# Editing a minibinder against a Pseudonocardia DUF3168 protein

The target was a DUF3168 domain-containing protein from an unclassified Pseudonocardia, possibly just one domain of it.

Target sequence: MRSVVPNRHRAELARDRAFLALAGDDGLAGHGYHYGTVRVLVPDEPAEPRYTTDTLLLSWSAPEPTPRGTVRQRLWLHVTGPDGQHAHRAPGDVLRRAGEVLLDRNSALAGCATVETARPRILRKVGDQLVTTAFDVHVPL

Starting binder, 81 residues: SPLTIEKVAALLGIDPSDYEIEKKENEQIRRSKNIIYRLPMFYSKLAGSKVVIVLRMLPNGKVLELWRVYPDGEVNHLKAR

Backbone model:
Amino acid sequence: MRSVVPNRHRAELARDRAFLALAGDDGLAGHGYHYGTVRVLVPDEPAEPRYTTDTLLLSWSAPEPTPRGTVRQRLWLHVTGPDGQHAHRAPGDVLRRAGEVLLDRNSALAGCATVETARPRILRKVGDQLVTTAFDVHVPL
Amino acid sequence: SPLTIEKVAALLGIDPSDYEIEKKENEQIRRSKNIIYRLPMFYSKLAGSKVVIVLRMLPNGKVLELWRVYPDGEVNHLKAR
């Protein structure tokens, strides 16, 4: 007997906690990344919306069960500019700070998910610019 | 049944007159005096299929709280650290 419904809620909440950790971070807000410029893309929604400003995009894979009895979701952090062009607002510093926030043991995810850098390293194109850092987010079954 | 402004406001214990609906690209955003609530705008023809995300934030856009509201009335409430 295998159900996606209970793992769906936990996976959704882990994604919400990741968004809240980043969109609520003072360091990212100082670079101009906040509610209007931190965006989430989930697998069952359109993949490539057009943005009007520099955007930190959280792009999630579909959740997949693991042999260890958890569910793994991959998260790509992308920094992209308006209409898919190059971002101007410190994309390297933003990706570094976002990674620090997500990997912090005191982050919002610490209580509901385990976050680690993706292995092997996985790159994903967003629009015509490839600026990404990838993580594996594990939630219990 | 589909989520409405009134149902979401009732589930969250907020007054619907305290916020505005802001439409931005493919999203609806609700706002109350420097507190902005965001609704997903990916509409489905199927009534009641859409999850609503509501945010409380500072005027500078820093997000303080998030509610995920399901069509069946379940609400998951998260606060920033």

The site centered on a helical stretch of the target, where acidic Glu12 and Asp16 lay beside hydrophobic Leu13, Phe19, Leu20 and Ala23. The starting binder laid its strands and loops across this surface and also reached the target's Asp26, Tyr35 and Arg39. All structures and outcomes here are computed predictions, untested by experiment.

Each trial edited the working design, the best binder so far. Residues belong to the binder unless identified as the target's.

## Trial 1: methionine in place of Lys79

Lys79, on strand 6, only grazed the target's Leu20. The variant scored far below the working design and had no reliable bound arrangement. Methionine keeps much of lysine's length without its charge, but so faint a contact did not explain the drop.

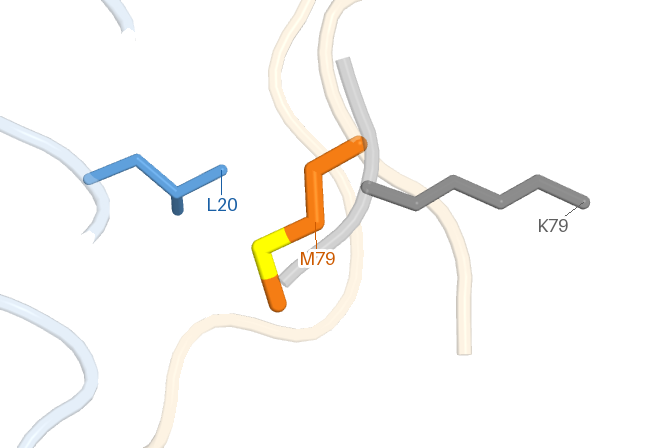
Methionine (orange) in place of Lys79 (gray), with the target's Leu20 (blue). Throughout, dashed lines are the polar contacts of just the one model drawn; some don't hold up in repeat predictions, and the text doesn't count them.

## Trial 2: leucine in place of Arg68

From strand 5, Arg68 lay against the target's Glu12 and formed a salt bridge with its Asp16. With leucine, the design scored far below the working design and could not be placed with confidence. A short hydrocarbon side chain cannot pair with carboxylates, which probably left this acidic patch without a partner.

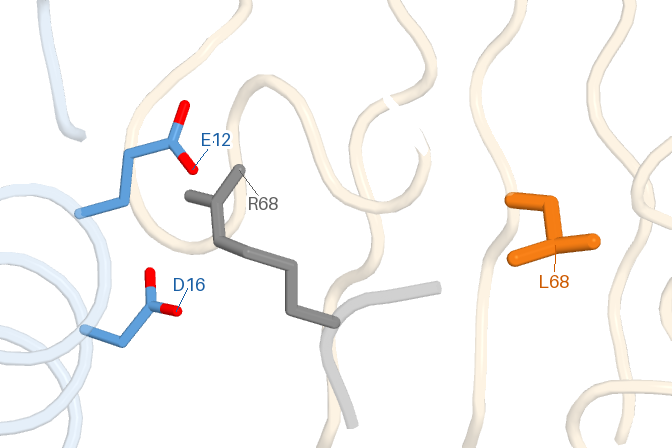
Leucine in place of Arg68, with the target's Glu12 and Asp16.

## Trial 3: proline in place of Glu25, aspartate in place of Lys79

Glu25, in a loop, had no lasting target contact, and Lys79 brushed the target's Leu20. The pair scored about level with the working design and was not kept.

The binder shifted, forming hydrogen bonds involving backbone atoms from Pro25 to the target's Arg39 and from Asp79 to its Arg17. Leu78 took over from Asn76 against the target's Leu13. Position 79 apparently did not need a positive charge, at least alongside Pro25.

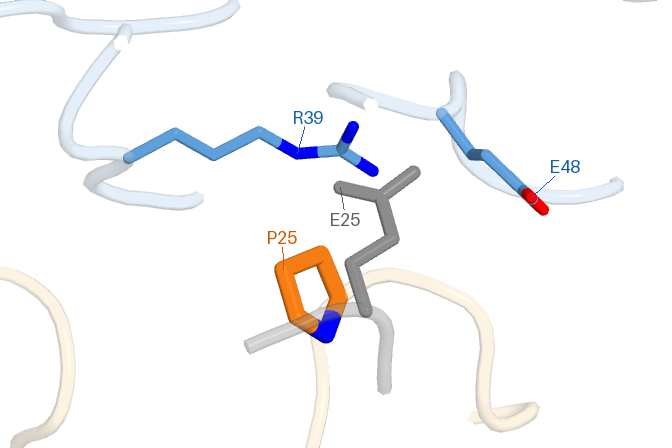
Proline in place of Glu25, with the target's Arg39 and Glu48.

## Trial 4: phenylalanine in place of Asn60, leucine in place of Glu65

Asn60, in a loop, lightly touched the target's His34, as Glu65 on strand 5 did the target's Leu20. This variant scored far below the working design, with its position on the target uncertain. Both edits made polar positions greasy, but their effects could not be separated.

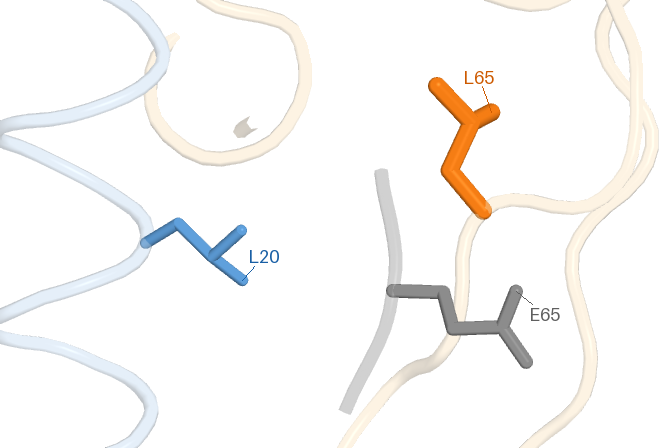
Leucine in place of Glu65, with the target's Leu20.

## Trial 5: leucine in place of Met57

Met57, on strand 4, rested against the target's Tyr35. Conservative as the edit was, it scored far below the working design and left no dependable complex. Branched leucine may have fitted poorly in a space occupied by slender, flexible methionine.

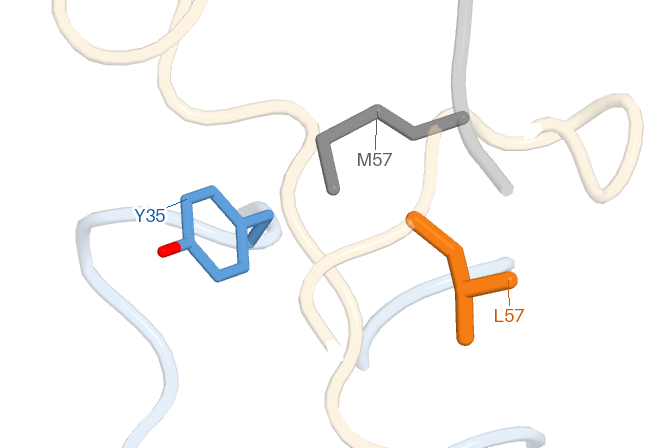
Leucine in place of Met57, with the target's Tyr35.

## Trial 6: arginine in place of Tyr70

Tyr70, on strand 5, leaned on the target's His9 and hydrogen-bonded to its Glu12. Arginine scored far below the working design, and its contacts could not be assigned. Although a positive charge might seem suited to glutamate, the site probably favored tyrosine's combination of a flat ring and a hydrogen-bonding tip.

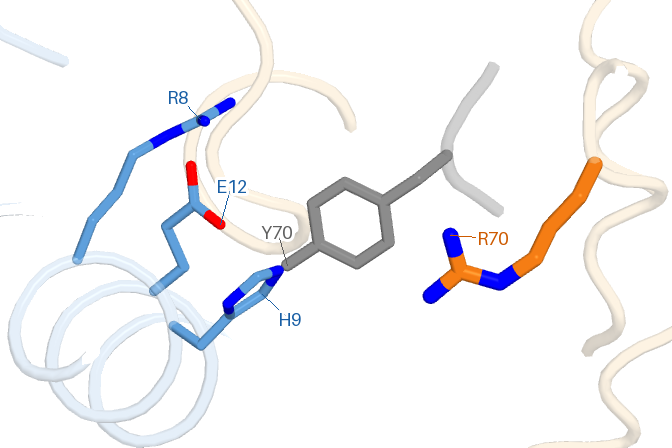
Arginine in place of Tyr70, with the target's Arg8, His9 and Glu12.

## Trial 7: glutamate in place of Lys24, aspartate in place of Glu25

Neither Lys24, on strand 1, nor neighboring Glu25 touched the target consistently. Together the edits scored far below the working design, yielding no trustworthy placement. They made the binder more negative, but the contacts offered no explanation.

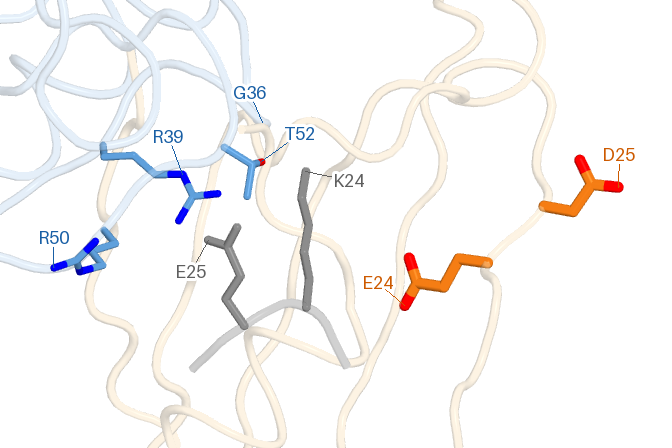
Glutamate in place of Lys24 and aspartate in place of Glu25, with the target's Gly36, Arg39, Arg50 and Thr52.

## Trial 8: serine in place of Arg68

This edit replaced the arginine that met the target's Glu12 and Asp16 with a small polar residue. It scored far below the working design, and the binder's placement was doubtful. Serine can hydrogen-bond, but presumably lacked the reach and charge to serve those acids.

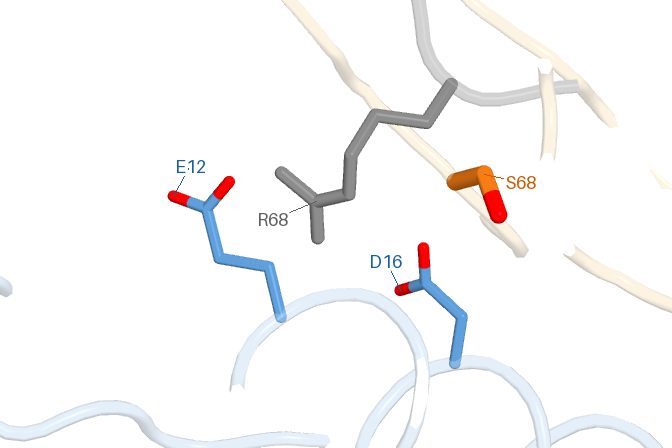
Serine in place of Arg68, with the target's Glu12 and Asp16.

## Trial 9: glutamine in place of Arg68, serine in place of Arg81

Arg68 held the salt bridge to the target's Asp16. Arg81, the last residue, touched the target's Asn106 and Ser107 and hydrogen-bonded to the former's backbone. The double edit scored far below the working design, without a credible complex. Neutral glutamine cannot form a salt bridge, though losing Arg81 may also have contributed.

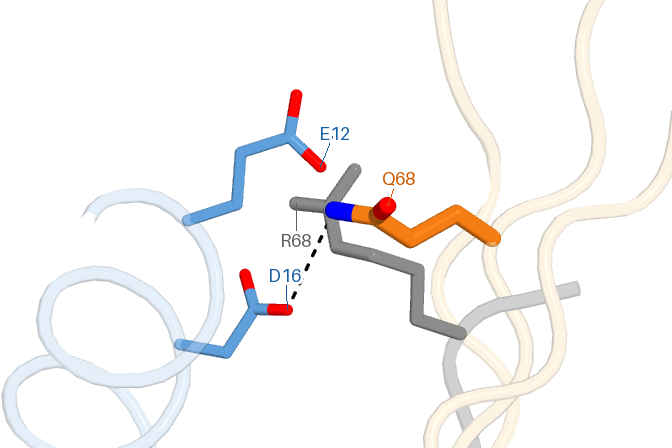
Glutamine in place of Arg68, with the target's Glu12 and Asp16.

## Trial 10: valine in place of Glu65

Glu65 made only glancing contact with the target's Leu20. Valine scored far below the working design and gave no reliable docking. Since valine generally suits strands, the loss of a charged, polar group was a likelier cause than backbone preference, though the contacts did not show why.

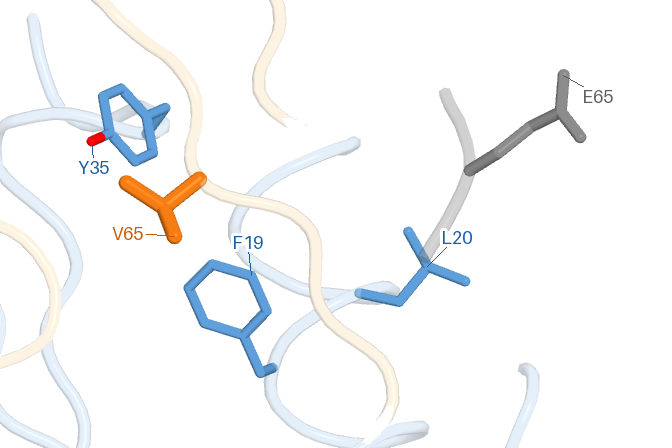
Valine in place of Glu65, with the target's Phe19, Leu20 and Tyr35.

## Trial 11: valine in place of Arg68

Here a small branched residue replaced the arginine facing the target's Glu12 and Asp16. The result scored far below the working design, with no well-defined interface. Leucine, serine, glutamine and valine all lack arginine's reach and positive charge, suggesting that the acidic patch depended on those features.

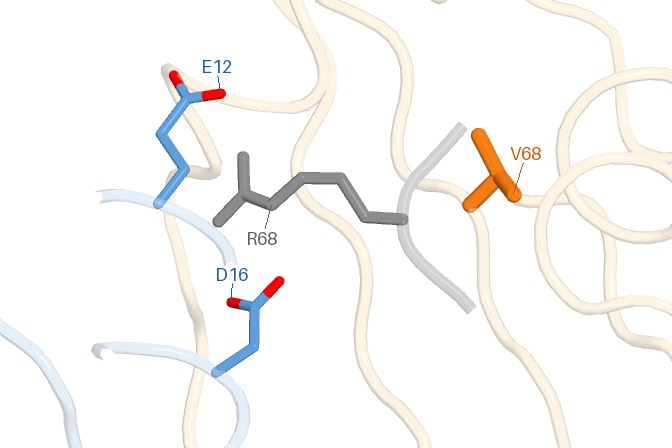
Valine in place of Arg68, with the target's Glu12 and Asp16.

## Trial 12: arginine in place of Leu66

Leu66, on strand 5, sat against the target's Asp16 and Phe19. With arginine there, the design scored far below the working design and could not be reliably positioned. Any attraction to the aspartate was probably outweighed by losing a compact hydrophobic partner for the phenylalanine.

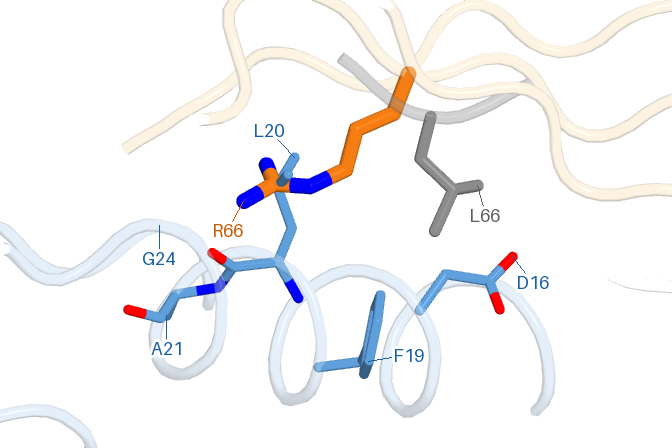
Arginine in place of Leu66, with the target's Asp16, Phe19 and Leu20.

## Trial 13: aspartate in place of Glu20, valine in place of Ile21

Glu20 and Ile21, on strand 1, had no persistent contact with the target. Shortening each by one carbon produced a variant that scored above the working design and replaced it.

Neither new residue engaged the target, but the binder shifted. Leu55 and Met57 left the target's Tyr35, and Gly61 lost its backbone hydrogen bond to that residue. The contacts did not explain the gain, and neither edit could be credited alone. Those Tyr35 contacts seemed dispensable, so the drop in trial 5 may have had another cause.

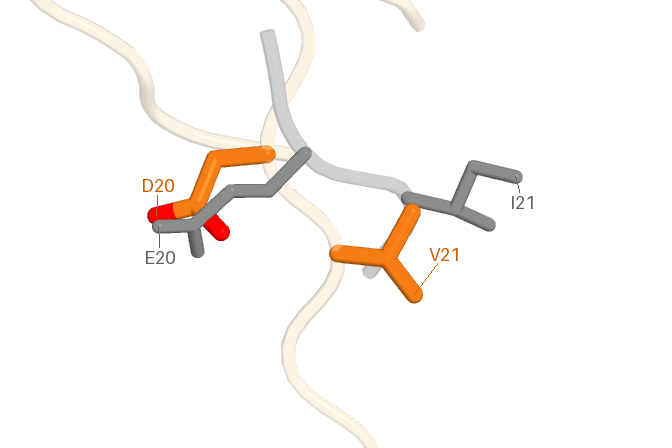
Aspartate in place of Glu20 and valine in place of Ile21, with no target residue close enough to draw.

## Trial 14: leucine in place of Glu65, lysine in place of Leu66

In the working design, now carrying Asp20 and Val21, Glu65 skimmed the target's Leu20 while Leu66 lay on its Asp16 and Phe19. The variant scored far below that design, its binding mode unresolved. Either edit could have been responsible, since a hydrophobic residue at 65 and a positive one at 66 had each fared badly alone.

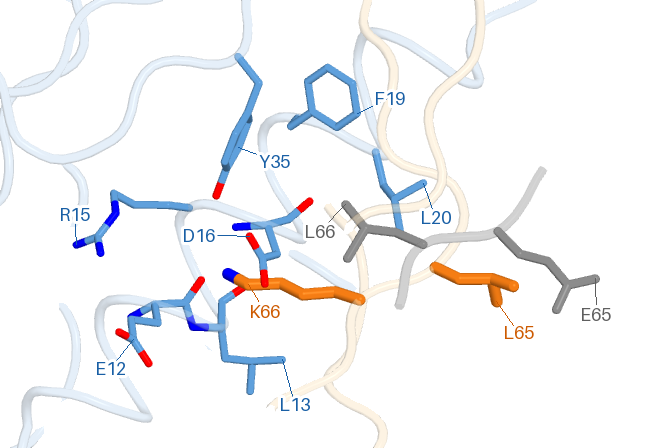
Leucine in place of Glu65 and lysine in place of Leu66, with the target's Asp16, Phe19 and Leu20.

## Trial 15: aspartate in place of Glu74, threonine in place of Asn76

On strand 6, Glu74 just reached the target's His9, and Asn76 no longer had a stable contact. These edits scored on a par with the working design, which stayed unchanged. The binder moved, with Asp74 making no regular contact and Thr76 grazing the target's Leu13. Trading one marginal contact for another plausibly mattered little.

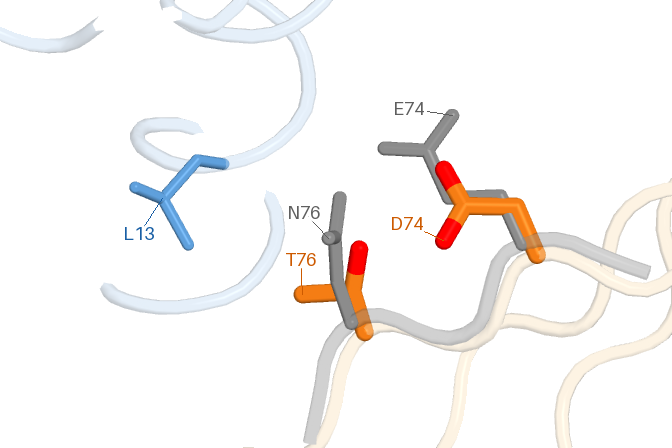
Aspartate in place of Glu74 and threonine in place of Asn76, with the target's Leu13.

## Trial 16: tyrosine in place of Phe42, phenylalanine in place of Ala80

Phe42, on strand 3, had no consistent target partner, while Ala80, in the terminal loop, nestled against the target's Leu20. The combination scored far below the working design, and no convincing complex emerged. A large ring may have crowded alanine's spot, but the added hydroxyl at 42 could not be ruled out.

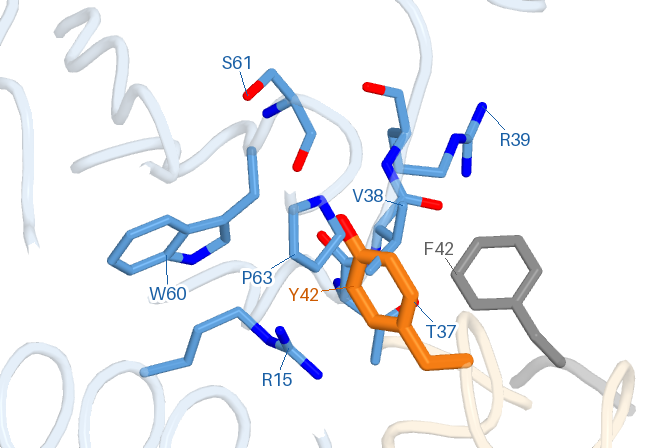
Tyrosine in place of Phe42, with target residues including Arg15, Arg39, Trp60 and Pro63.

## Trial 17: isoleucine in place of Pro40

Pro40 sat in strand 3 without a lasting target contact. Isoleucine scored above the working design and was carried forward.

Ile40 packed against the target's Val42, and the binder shifted so that Leu46 met the target's Glu12 and Pro63. Proline restricts the backbone and lacks the amide hydrogen used in strand pairing. Removing it may have let this segment settle against the target, with isoleucine supplying a hydrophobic contact.

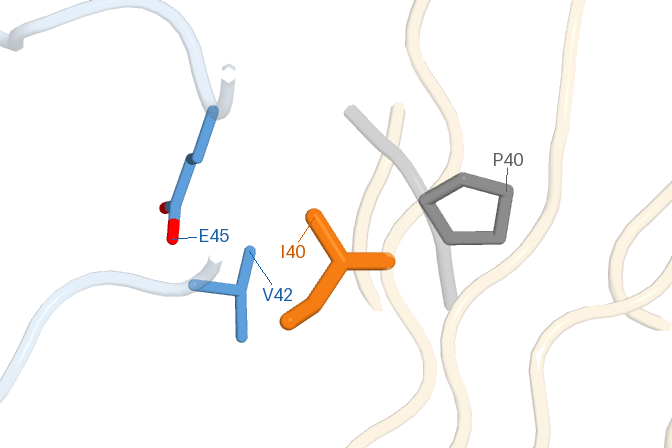
Isoleucine in place of Pro40, with the target's Val42 and Glu45.

## Trial 18: tyrosine in place of Val63, valine in place of Leu64

From its loop, Val63 fitted against the target's Phe19, Leu20 and Ala23, sharing a backbone hydrogen bond with the alanine. Leu64, on strand 5, only brushed the target's Leu20. The pair scored far below the working design and had no dependable placement. Tyrosine was probably too bulky for valine's niche, although neither edit was tried alone.

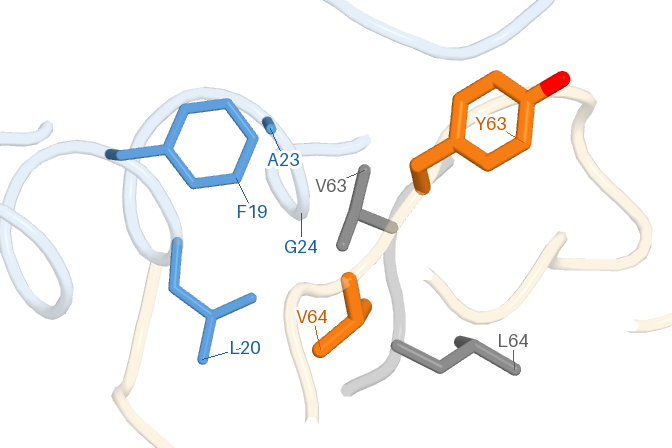
Tyrosine in place of Val63 and valine in place of Leu64, with the target's Phe19, Leu20, Ala23 and Gly24.

## Trial 19: asparagine in place of Asp15, glutamate in place of Ile40

Asp15, in a loop, had no steady partner on the target, and Ile40 lay against the target's Val42. The variant scored roughly even with the working design and was not adopted.

The binder shifted, and Glu40 formed a salt bridge with the target's Arg39, while Asn15 stayed unengaged. The bridge may have compensated for the lost packing. Such different residues serving similarly suggested that removing proline was part of the benefit at 40.

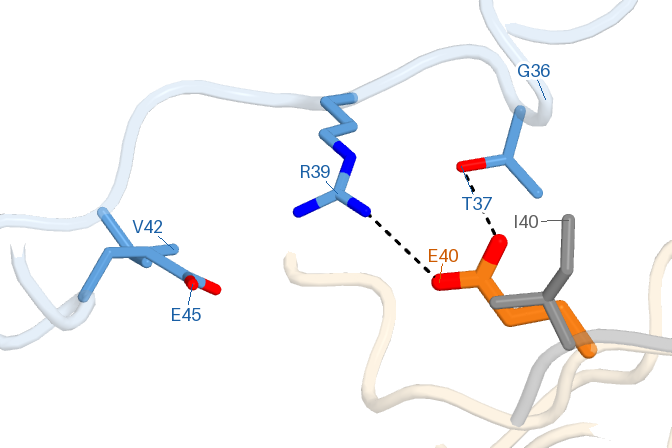
Glutamate in place of Ile40, with target residues including Arg39, Val42 and Glu45.

## The final design

The best design came from trial 17 and carried aspartate in place of Glu20, valine in place of Ile21 and isoleucine in place of Pro40. It scored far above the starting binder, with a confidently predicted interface.

Final sequence: SPLTIEKVAALLGIDPSDYDVEKKENEQIRRSKNIIYRLIMFYSKLAGSKVVIVLRMLPNGKVLELWRVYPDGEVNHLKAR

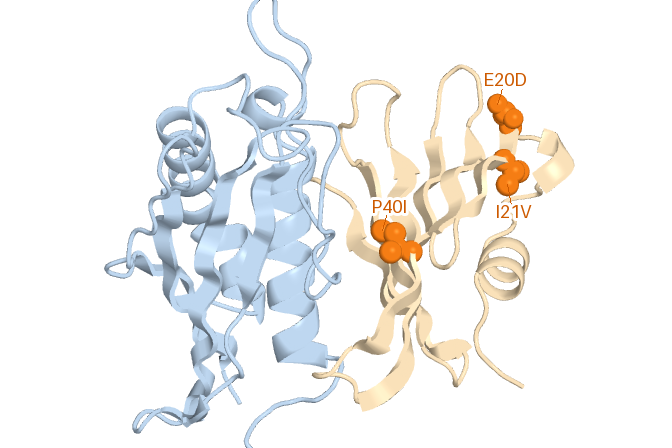
The final complex, with the target in pale blue, the binder in pale orange and side chains that differ from the start as orange spheres.

## What this target wants from a binder

The predictions favored arginine at 68, salt-bridging the target's Glu12 and Asp16, with tyrosine at 70 hydrogen-bonding to that glutamate. Beside this polar anchor, they favored compact hydrophobic residues: Val63, Leu66 and Ala80 over the target's Phe19, Leu20 and Ala23. In the final model, Leu78 also covered the target's Leu13 and Lys62 paired with its Asp26, though neither was edited.

A second patch formed around the target's Val42, met by Ile40, Ile53 and Leu55, while Leu46 reached the target's helix and Pro63. Position 40 appeared to accept either isoleucine for packing or glutamate for the target's Arg39.

The predictions argued against proline at 40, neutral residues at 68, positive charges at 66 or 70, and hydrophobic residues at 65. Large rings at 63 and 80 were also suspect, though tried only alongside other edits. Leucine at 57 and methionine at 79 fared badly without a clear cause, so even mild-looking edits need checking.